# Side-chain swaps in a minibinder against elongation factor Ts

The binder covers a surface of elongation factor Ts where a helix runs between β-strands and a loop bearing charged side chains. The target comes from unclassified Chloroflexota, and its sequence may represent one domain of the protein. Every structure and binding outcome described here is a computational prediction, not a measurement.

Target sequence: MQTSPETTHGHIELYSHANGRIGVMVEINTETEEGAASDAFRKFAHEIALQVTAADLRFVSDADLTCGVLSGLSAETAETARAAGKPQAIIDKIVEGTLEKFKNQNVLLRQPYIRDESITVAQLQQQAVARIGENIVIRRFLRWEIVPQEC

Starting binder, 66 residues: GLSKKERKREKELRELIAWMKRKNAKLERLYEMRKNGKGKLTYEEIEKAIKATKLRMEIIEADFLQ

A model of the two together, with the target as the first chain:
């Protein structure tokens, strides 16, 4: 396992959209208090908050995916394909594609950047690391949206 | 008139919005093709993509106006 510099300082960025109908909170960490207070870091944090607002995401990175979630989706997909009479080789391909689609839809670092789909959020983060000169970790986020209540 | 930075920022915004509008127009055509039994995406998938693109445009426009 490769170690990275510790990111013991950070910033919580808040963003409210559509007159408060969507609210977002993102914790982003970096190496120093000065780094966390810098304009470049705060601008990066703002861009991540906009990205999280744009999509209902569940995970920061692939590393955050739990084995239980992936194995459950695999089993459900395989059973549905088997019940539909698909041969095993086709089932395996369907499962592989379903898992990749799930990751692409739910992982923040995999998202195309909202201002420039030619790069991912992971690449945007690497650009910010280079500009700021400190390691940056997007630690966690929360997105709430006002929706109709269910009985 | 406008400063060099202001003109560049406005141009980038206009280009991005125009691109997203074309993306939505393609999605709406796919929706119509689905009515004729064509295409691989479900109605649900197409509607989700249209909503996502609209929200993205709203966020970018709102941030520009700050």
């Amino acid at each position: 396992m490769q170690t990275s510099p510790e990111t013991t300082h950070g910033h919580i960025e808040l963003y409210s959209h559509a007159n408060g109908r969507i609210g977002v909170m993102v914790e982003i960490n970096t190496e120093t208090e000065e780094g966390a207070a810098s304009d470049a870091f705060r601008k990066f944090a703002h861009e991540i908050a906009l990205q999280v607002t744009a999509a209902d995401l569940r995970f920061v990175s692939d590393a955050d995916l739990t084995c239980g979630v992936l194995s459950g989706l695999s089993a459900e997909t395989a059973e549905t394909a088997r019940a539909a009479g698909k041969p095993q080789a086709i089932i395996d391909k369907i499962v592989e594609g379903t898992l990749e689609k799930f990751k692409n839809q739910n992982v923040l670092l995999r998202q195309p950047y909202i201002r420039d789909e030619s790069i991912t959020v992971a690449q945007l983060q690497q650009q910010a690391v280079a500009r700021i000169g400190e390691n940056i970790v997007i630690r966690r986020f929360l997105r709430w949206e006002i929706v109709p209540q269910e009985c | 008139g406008l400063s060099k930075k202001e003109r560049k920022r406005e141009k980038e915004l206009r280009e991005l919005i125009a691109w997203m509008k074309r993306k939505n127009a393609k999605l709406e055509r796919l929706y119509e093709m689905r009515k004729n039994g064509k295409g691989k995406l479900t109605y649900e998938e197409i509607e989700k993509a249209i909503k996502a693109t609209k929200l993205r445009m709203e966020i970018i426009e709102a941030d520009f106006l700050q």

On the target, the helix presents H46, E47, L50, T53 and A54, the strands present Y15, H17 and I22, and the loop presents I114, R115 and E117. The binder's second helix lies across this surface, while its first helix meets the loop. Each trial alters the running best, initially the starting binder, and all swaps are in the binder.

## Trial 1: D63F

Against the target, D63F makes for a far worse predicted binder. D63, on the second helix, hydrogen-bonds to target H46 and forms a salt bridge with R115, although it lies near the like-charged E47. Phenylalanine packs on target Y15 and L50 but can make neither polar bond. The first helix also loses contacts with the target loop, and new contacts elsewhere apparently do not compensate.

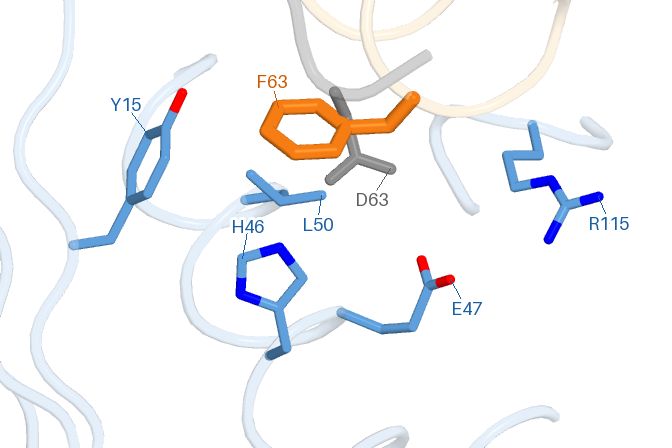
D63F beside target Y15, H46, E47, L50 and R115, with the old side chain in gray, the new one in orange and target residues in blue. The close-ups each come from a single predicted structure, whose polar contacts are dashed; some don't hold up in repeat predictions, and the text doesn't count them.

## Trial 2: K23Y

K23Y is predicted to outperform the running best. On the first helix, a lysine salt bridge to target E117 gives way to a tyrosine that both hydrogen-bonds to E117 and packs against it. The ring may help by adding surface contact while keeping a polar partner for the carboxylate. Nearby, binder W19 takes over from R56 in hydrogen-bonding to the target I114 backbone. K23Y is carried forward.

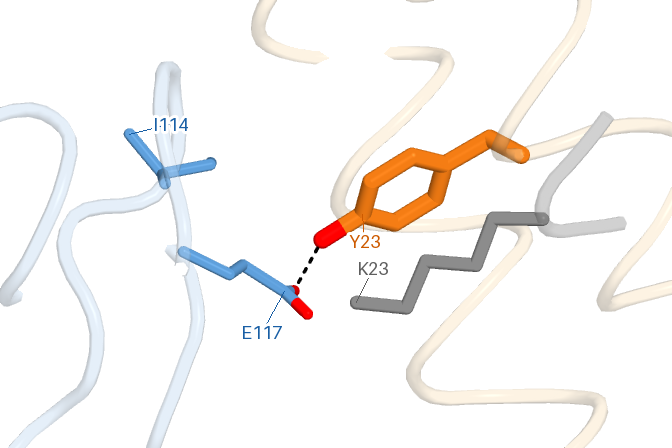
K23Y with target I114 and E117, the old binder laid onto the new pose.

## Trial 3: W19Y and R56K

Once W19Y and R56K are introduced, the design is expected to bind more tightly. Y19, on the first helix, still packs on target R115 but gives up the tryptophan's contacts with I114, whose backbone now hydrogen-bonds to binder Y23. On the second helix, R56 rests on target A54 and I114, whereas K56 keeps I114 and forms a salt bridge with E117. This arrangement may suit the loop better, but neither swap can be credited alone. Both are carried forward.

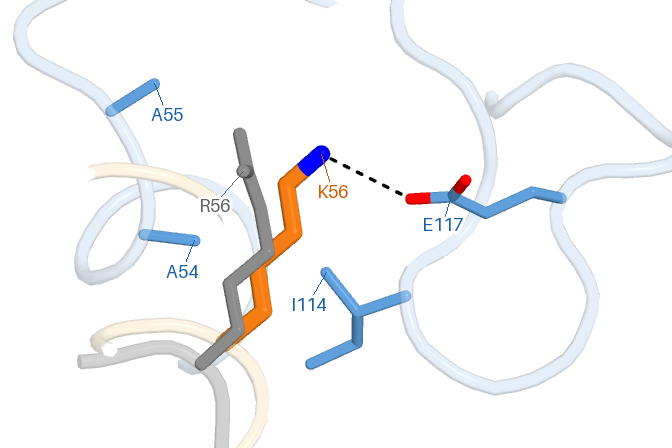
R56K with target A54, A55, I114 and E117.

## Trial 4: E58S and I59Y

E58S with I59Y makes for a much poorer binder in the prediction, and no reliable pose emerges. In the running best, E58 only grazes target H17, while its second-helix neighbor I59 nestles among H17, L50, T53 and A54. Tyrosine may be too large for that site, though the paired swaps leave the cause open.

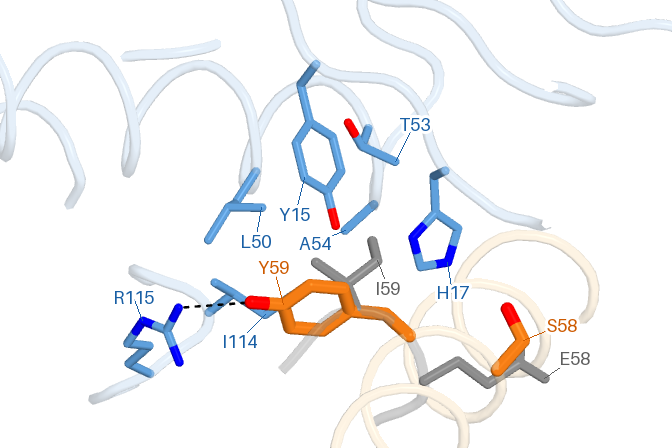
I59Y and E58S with target Y15, H17, L50, T53, A54, I114 and R115.

## Trial 5: K56Y

K56Y falls far short of the running best in predicted binding. Tyrosine retains the packing on target I114 and adds A54, but the salt bridge to E117 disappears. The extra packing seems a poor exchange for a flexible, positive side chain beside this glutamate.

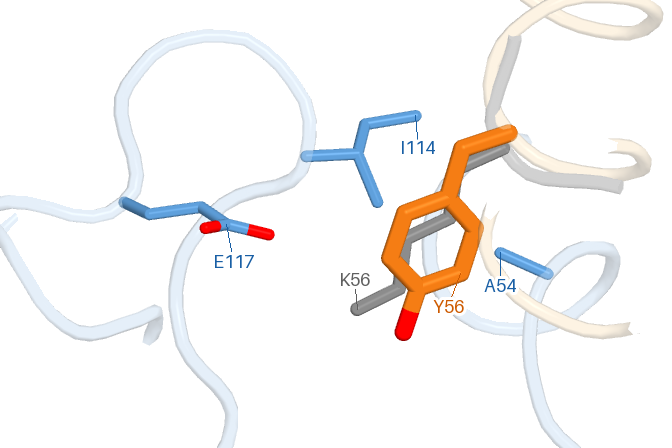
K56Y with target A54, I114 and E117.

## Trial 6: A62D

With A62D in place, modelled binding is about the same. A62, late in the second helix, only brushes target Y15 and H17. Aspartate packs on H17 and hydrogen-bonds to it and to the target A18 backbone, while binder D63 and Q66 gain bonds along the same stretch. The cost of stripping water from these polar groups may cancel the gain. A62 stays.

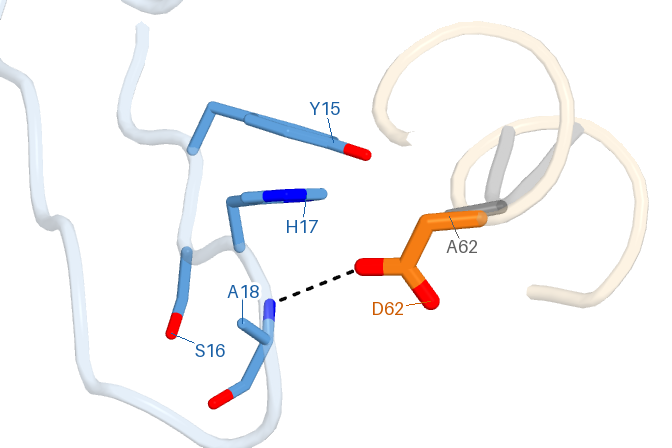
A62D with target Y15, S16, H17 and A18.

## Trial 7: D63G

Against the target, D63G yields a far weaker predicted binder. Glycine makes no lasting contact, forfeiting the hydrogen bond to target H46, the salt bridge to R115 and the packing on H46 and L50. It may also loosen the helix. As with phenylalanine, escaping the negative charge of target E47 does not appear to repay the lost bonds.

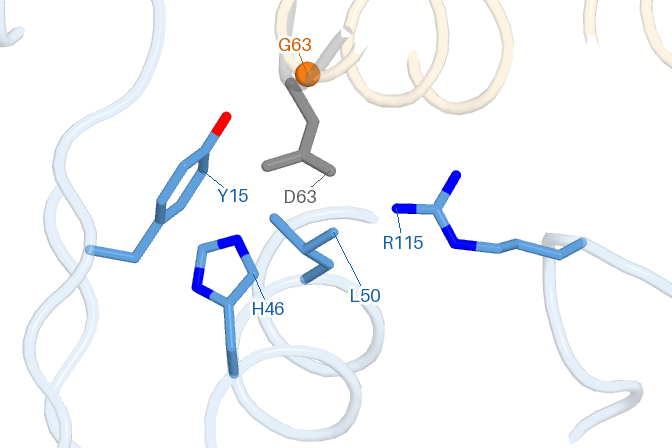
D63G with target Y15, H46, L50 and R115.

## Trial 8: L55I

L55I is computed to underperform the running best. L55, on the second helix, packs on target A54, and isoleucine reaches T53 as well. However, binder I59 loses H17 and A54, Y19 loses R115, and K51 approaches the like-charged target R143. Branching close to the backbone may shift how the helix sits, outweighing new contacts with target K101 and Q105.

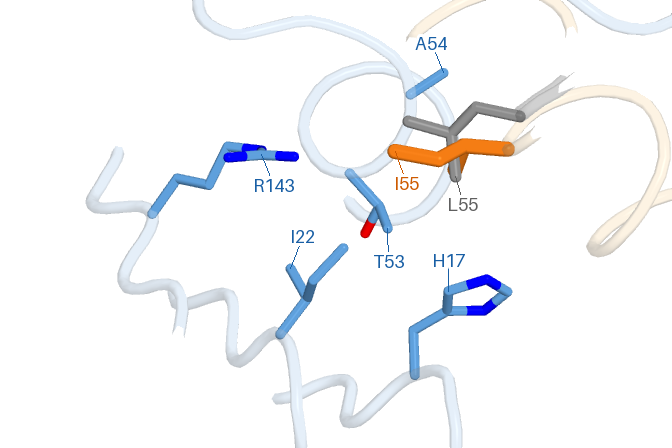
L55I with target H17, I22, T53, A54 and R143.

## Trial 9: K26Y and D63V

Once K26Y and D63V are introduced, predicted binding becomes much weaker. K26, on the first helix, forms a salt bridge with target E117, whereas Y26 finds no steady partner. V63 packs on target L50 and R115 without the aspartate's polar bonds, and binder Y23 loses its bond to the I114 backbone. The result agrees with the earlier swaps at position 63, but the share due to K26Y is unknown.

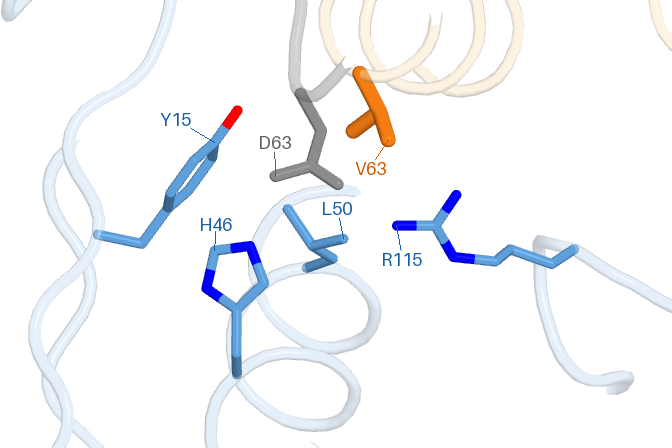
D63V with target Y15, H46, L50 and R115.

## Trial 10: E58I and I59M

E58I with I59M gives a far worse modelled binder, with no dependable placement on the target. Methionine is hydrophobic, but its long, flexible chain may not reproduce the fit of I59 among target H17, L50, T53 and A54. Replacing E58, which scarcely meets target H17, also removes a surface charge and could contribute.

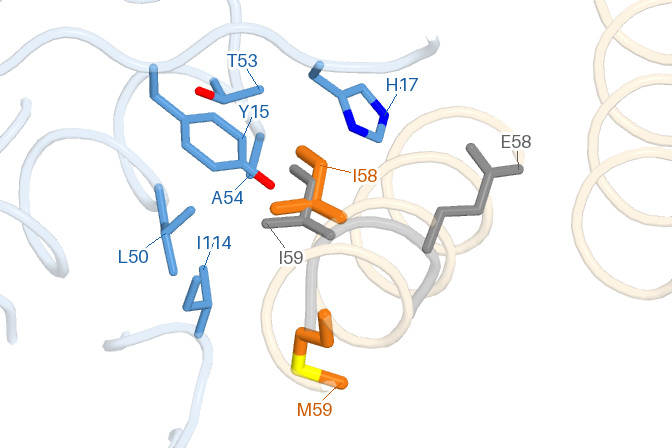
I59M and E58I with target Y15, H17, L50, T53, A54 and I114.

## Trial 11: A62L

A62L trails the running best in predicted binding. Leucine packs on target H17 more fully than alanine, and binder E58 gains a hydrogen bond and packing there, but D63 no longer packs on target H46. Hydrophobic bulk at this edge may disturb the neighboring aspartate, though the contacts offer only a partial explanation.

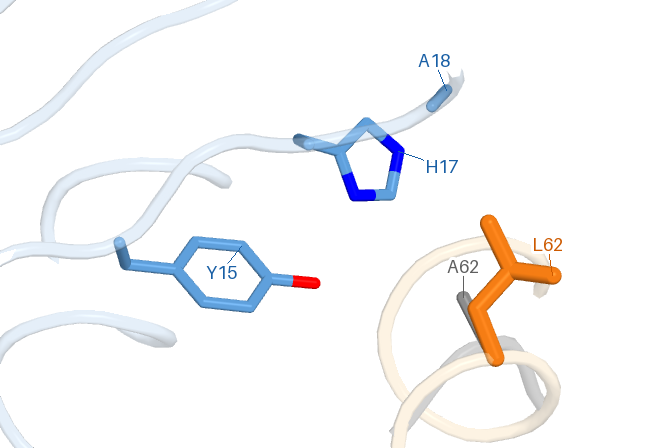
A62L with target Y15, H17 and A18.

## Trial 12: I59T

With I59T in place, the design is expected to bind far more weakly. Threonine still touches target L50, T53 and A54 but no longer reaches H17. It keeps isoleucine's branching while being shorter and polar, so it probably underfills the site and places a hydroxyl against largely nonpolar surface. This single swap shows that the prediction is sensitive to position 59 itself.

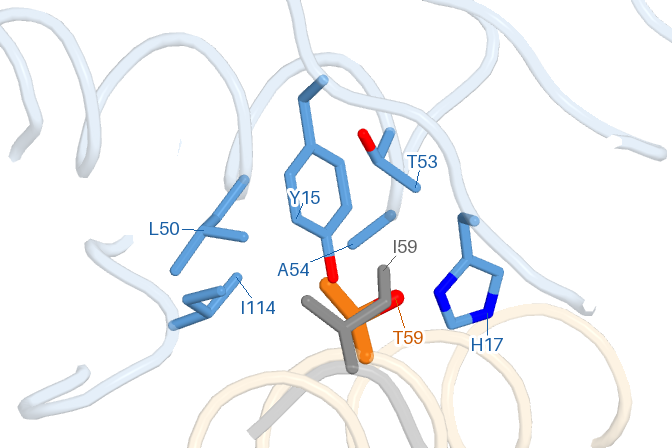
I59T with target Y15, H17, L50, T53, A54 and I114.

## Trial 13: I60L

Against the target, I60L makes for a better predicted binder. I60, on the second helix, packs on target I114, while leucine contacts both I114 and R115. Moving the branch farther from the backbone plausibly lets a side chain of the same size fit the loop more closely, and leucine also favors helices. I60L is carried forward.

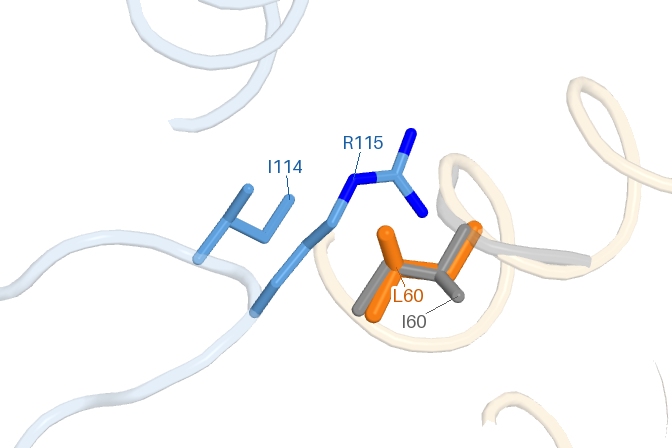
I60L with target I114 and R115.

## Trial 14: L55F

L55F roughly matches the running best in computed binding. Leucine touches target A54, whereas phenylalanine spreads across H17, I22, T53 and A54. There is evidently room for a ring, but the contacts do not explain why the wider packing brings no gain. L55 stays.

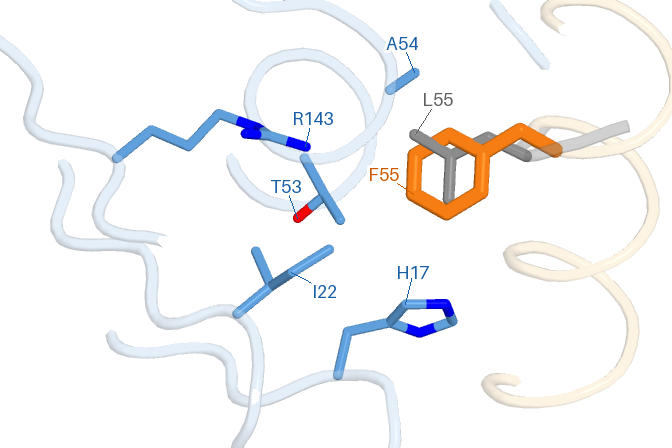
L55F with target H17, I22, T53, A54 and R143.

## Trial 15: Y19S and L55F

Once Y19S and L55F are introduced together, predicted binding drops sharply and the pose becomes uncertain. Because L55F alone is about neutral, the loss points to Y19S, by itself or in combination. Serine is probably too short to replace the tyrosine ring lying against target R115.

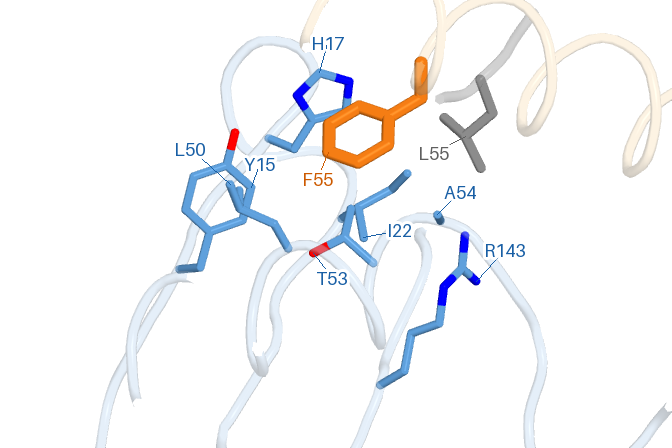
L55F with target Y15, H17, I22, L50, T53, A54 and R143.

## Trial 16: K48E and K56A

K48E with K56A is predicted to fall below the running best. K48, on the second helix, makes only glancing contact with target Q105, and E48 has no steady partner. A56 still touches target I114 but cannot form a salt bridge with E117. Losing that bridge is a plausible cause, as with K56Y, although the charge reversal at position 48 may contribute.

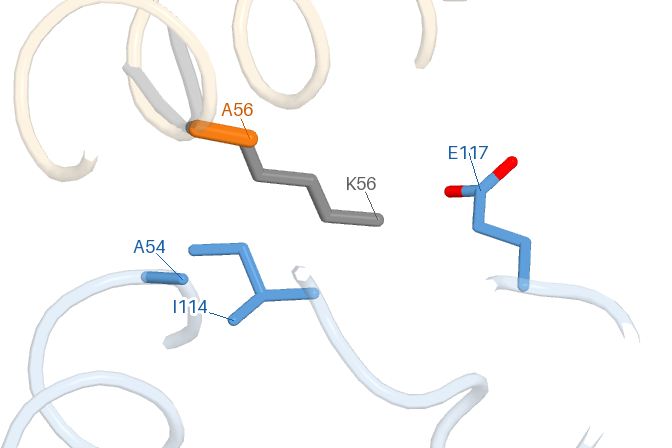
K56A with target A54, I114 and E117.

## Trial 17: Y19M and E58I

With Y19M and E58I in place, the binder is modelled as far weaker and adopts a different pose. M19 loses the tyrosine's packing on target R115. I58, replacing a glutamate at the fringe of the interface, packs on target H17, T53 and A54, the surface that I59 occupies in the running best. Either the lost ring or a competing hydrophobic contact could drive the shift.

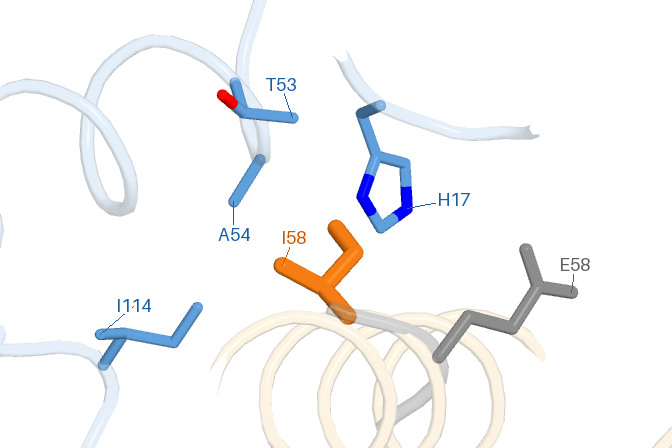
E58I with target H17, T53, A54 and I114.

## Trial 18: L60Y and L65E

Against the target, L60Y with L65E makes for a much worse predicted binder. Y60 keeps the leucine's contact with target R115 but loses I114, and the hydrogen bond to the I114 backbone passes from binder Y23 to Y19. Position 65, near the binder's end, has no steady target contact with either side chain. Crowding by the ring at position 60 is therefore the likelier cause, though it is not tested alone.

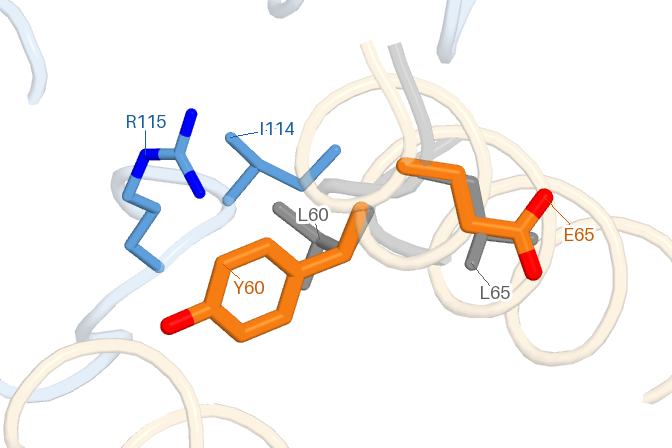
L60Y and L65E with target I114 and R115.

## The final design

The overall best is the design from trial 13, carrying W19Y, K23Y, R56K and I60L. It is predicted to bind far better than the starting binder, and its interface is modelled with confidence.

Final binder: GLSKKERKREKELRELIAYMKRYNAKLERLYEMRKNGKGKLTYEEIEKAIKATKLKMEILEADFLQ

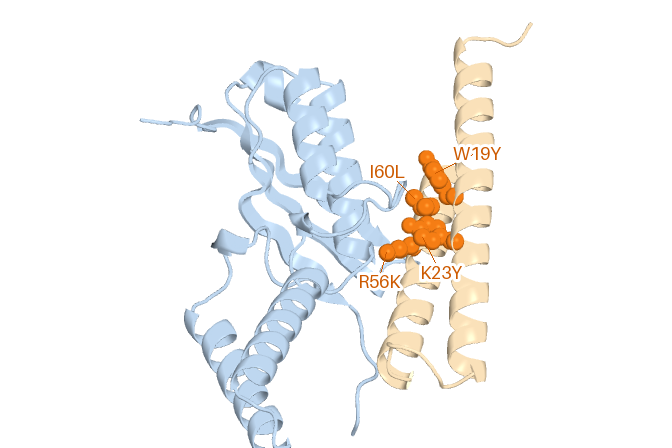
The whole final complex, with the target in pale blue, the binder in pale orange and side chains that differ from the start as orange spheres.

## What this target wants from a binder

The predictions favor keeping isoleucine at binder position 59, against target H17, L50, T53 and A54, and aspartate at 63, bonded to target H46 and R115. Every variant that replaces either is predicted to bind far worse.

Along the target loop, they favor leucine at 60 against I114 and R115, an aromatic ring at 19 against R115, and tyrosine at 23 to hydrogen-bond with E117 and the I114 backbone. Lysine at 56 supplies a salt bridge to E117. Binder K26 also pairs with E117, and E45 with target K101, but neither is tested alone.

More contact is not reliably better: phenylalanine at 55 and aspartate at 62 leave predicted binding about level, while isoleucine at 55 and leucine at 62 weaken it. The predictions argue against trading the charges at 56 or 63 for packing and against a smaller, polar residue at 59. Less certainly, since the evidence comes from paired swaps, they disfavor removing the ring at 19, adding one at 60, or replacing E58.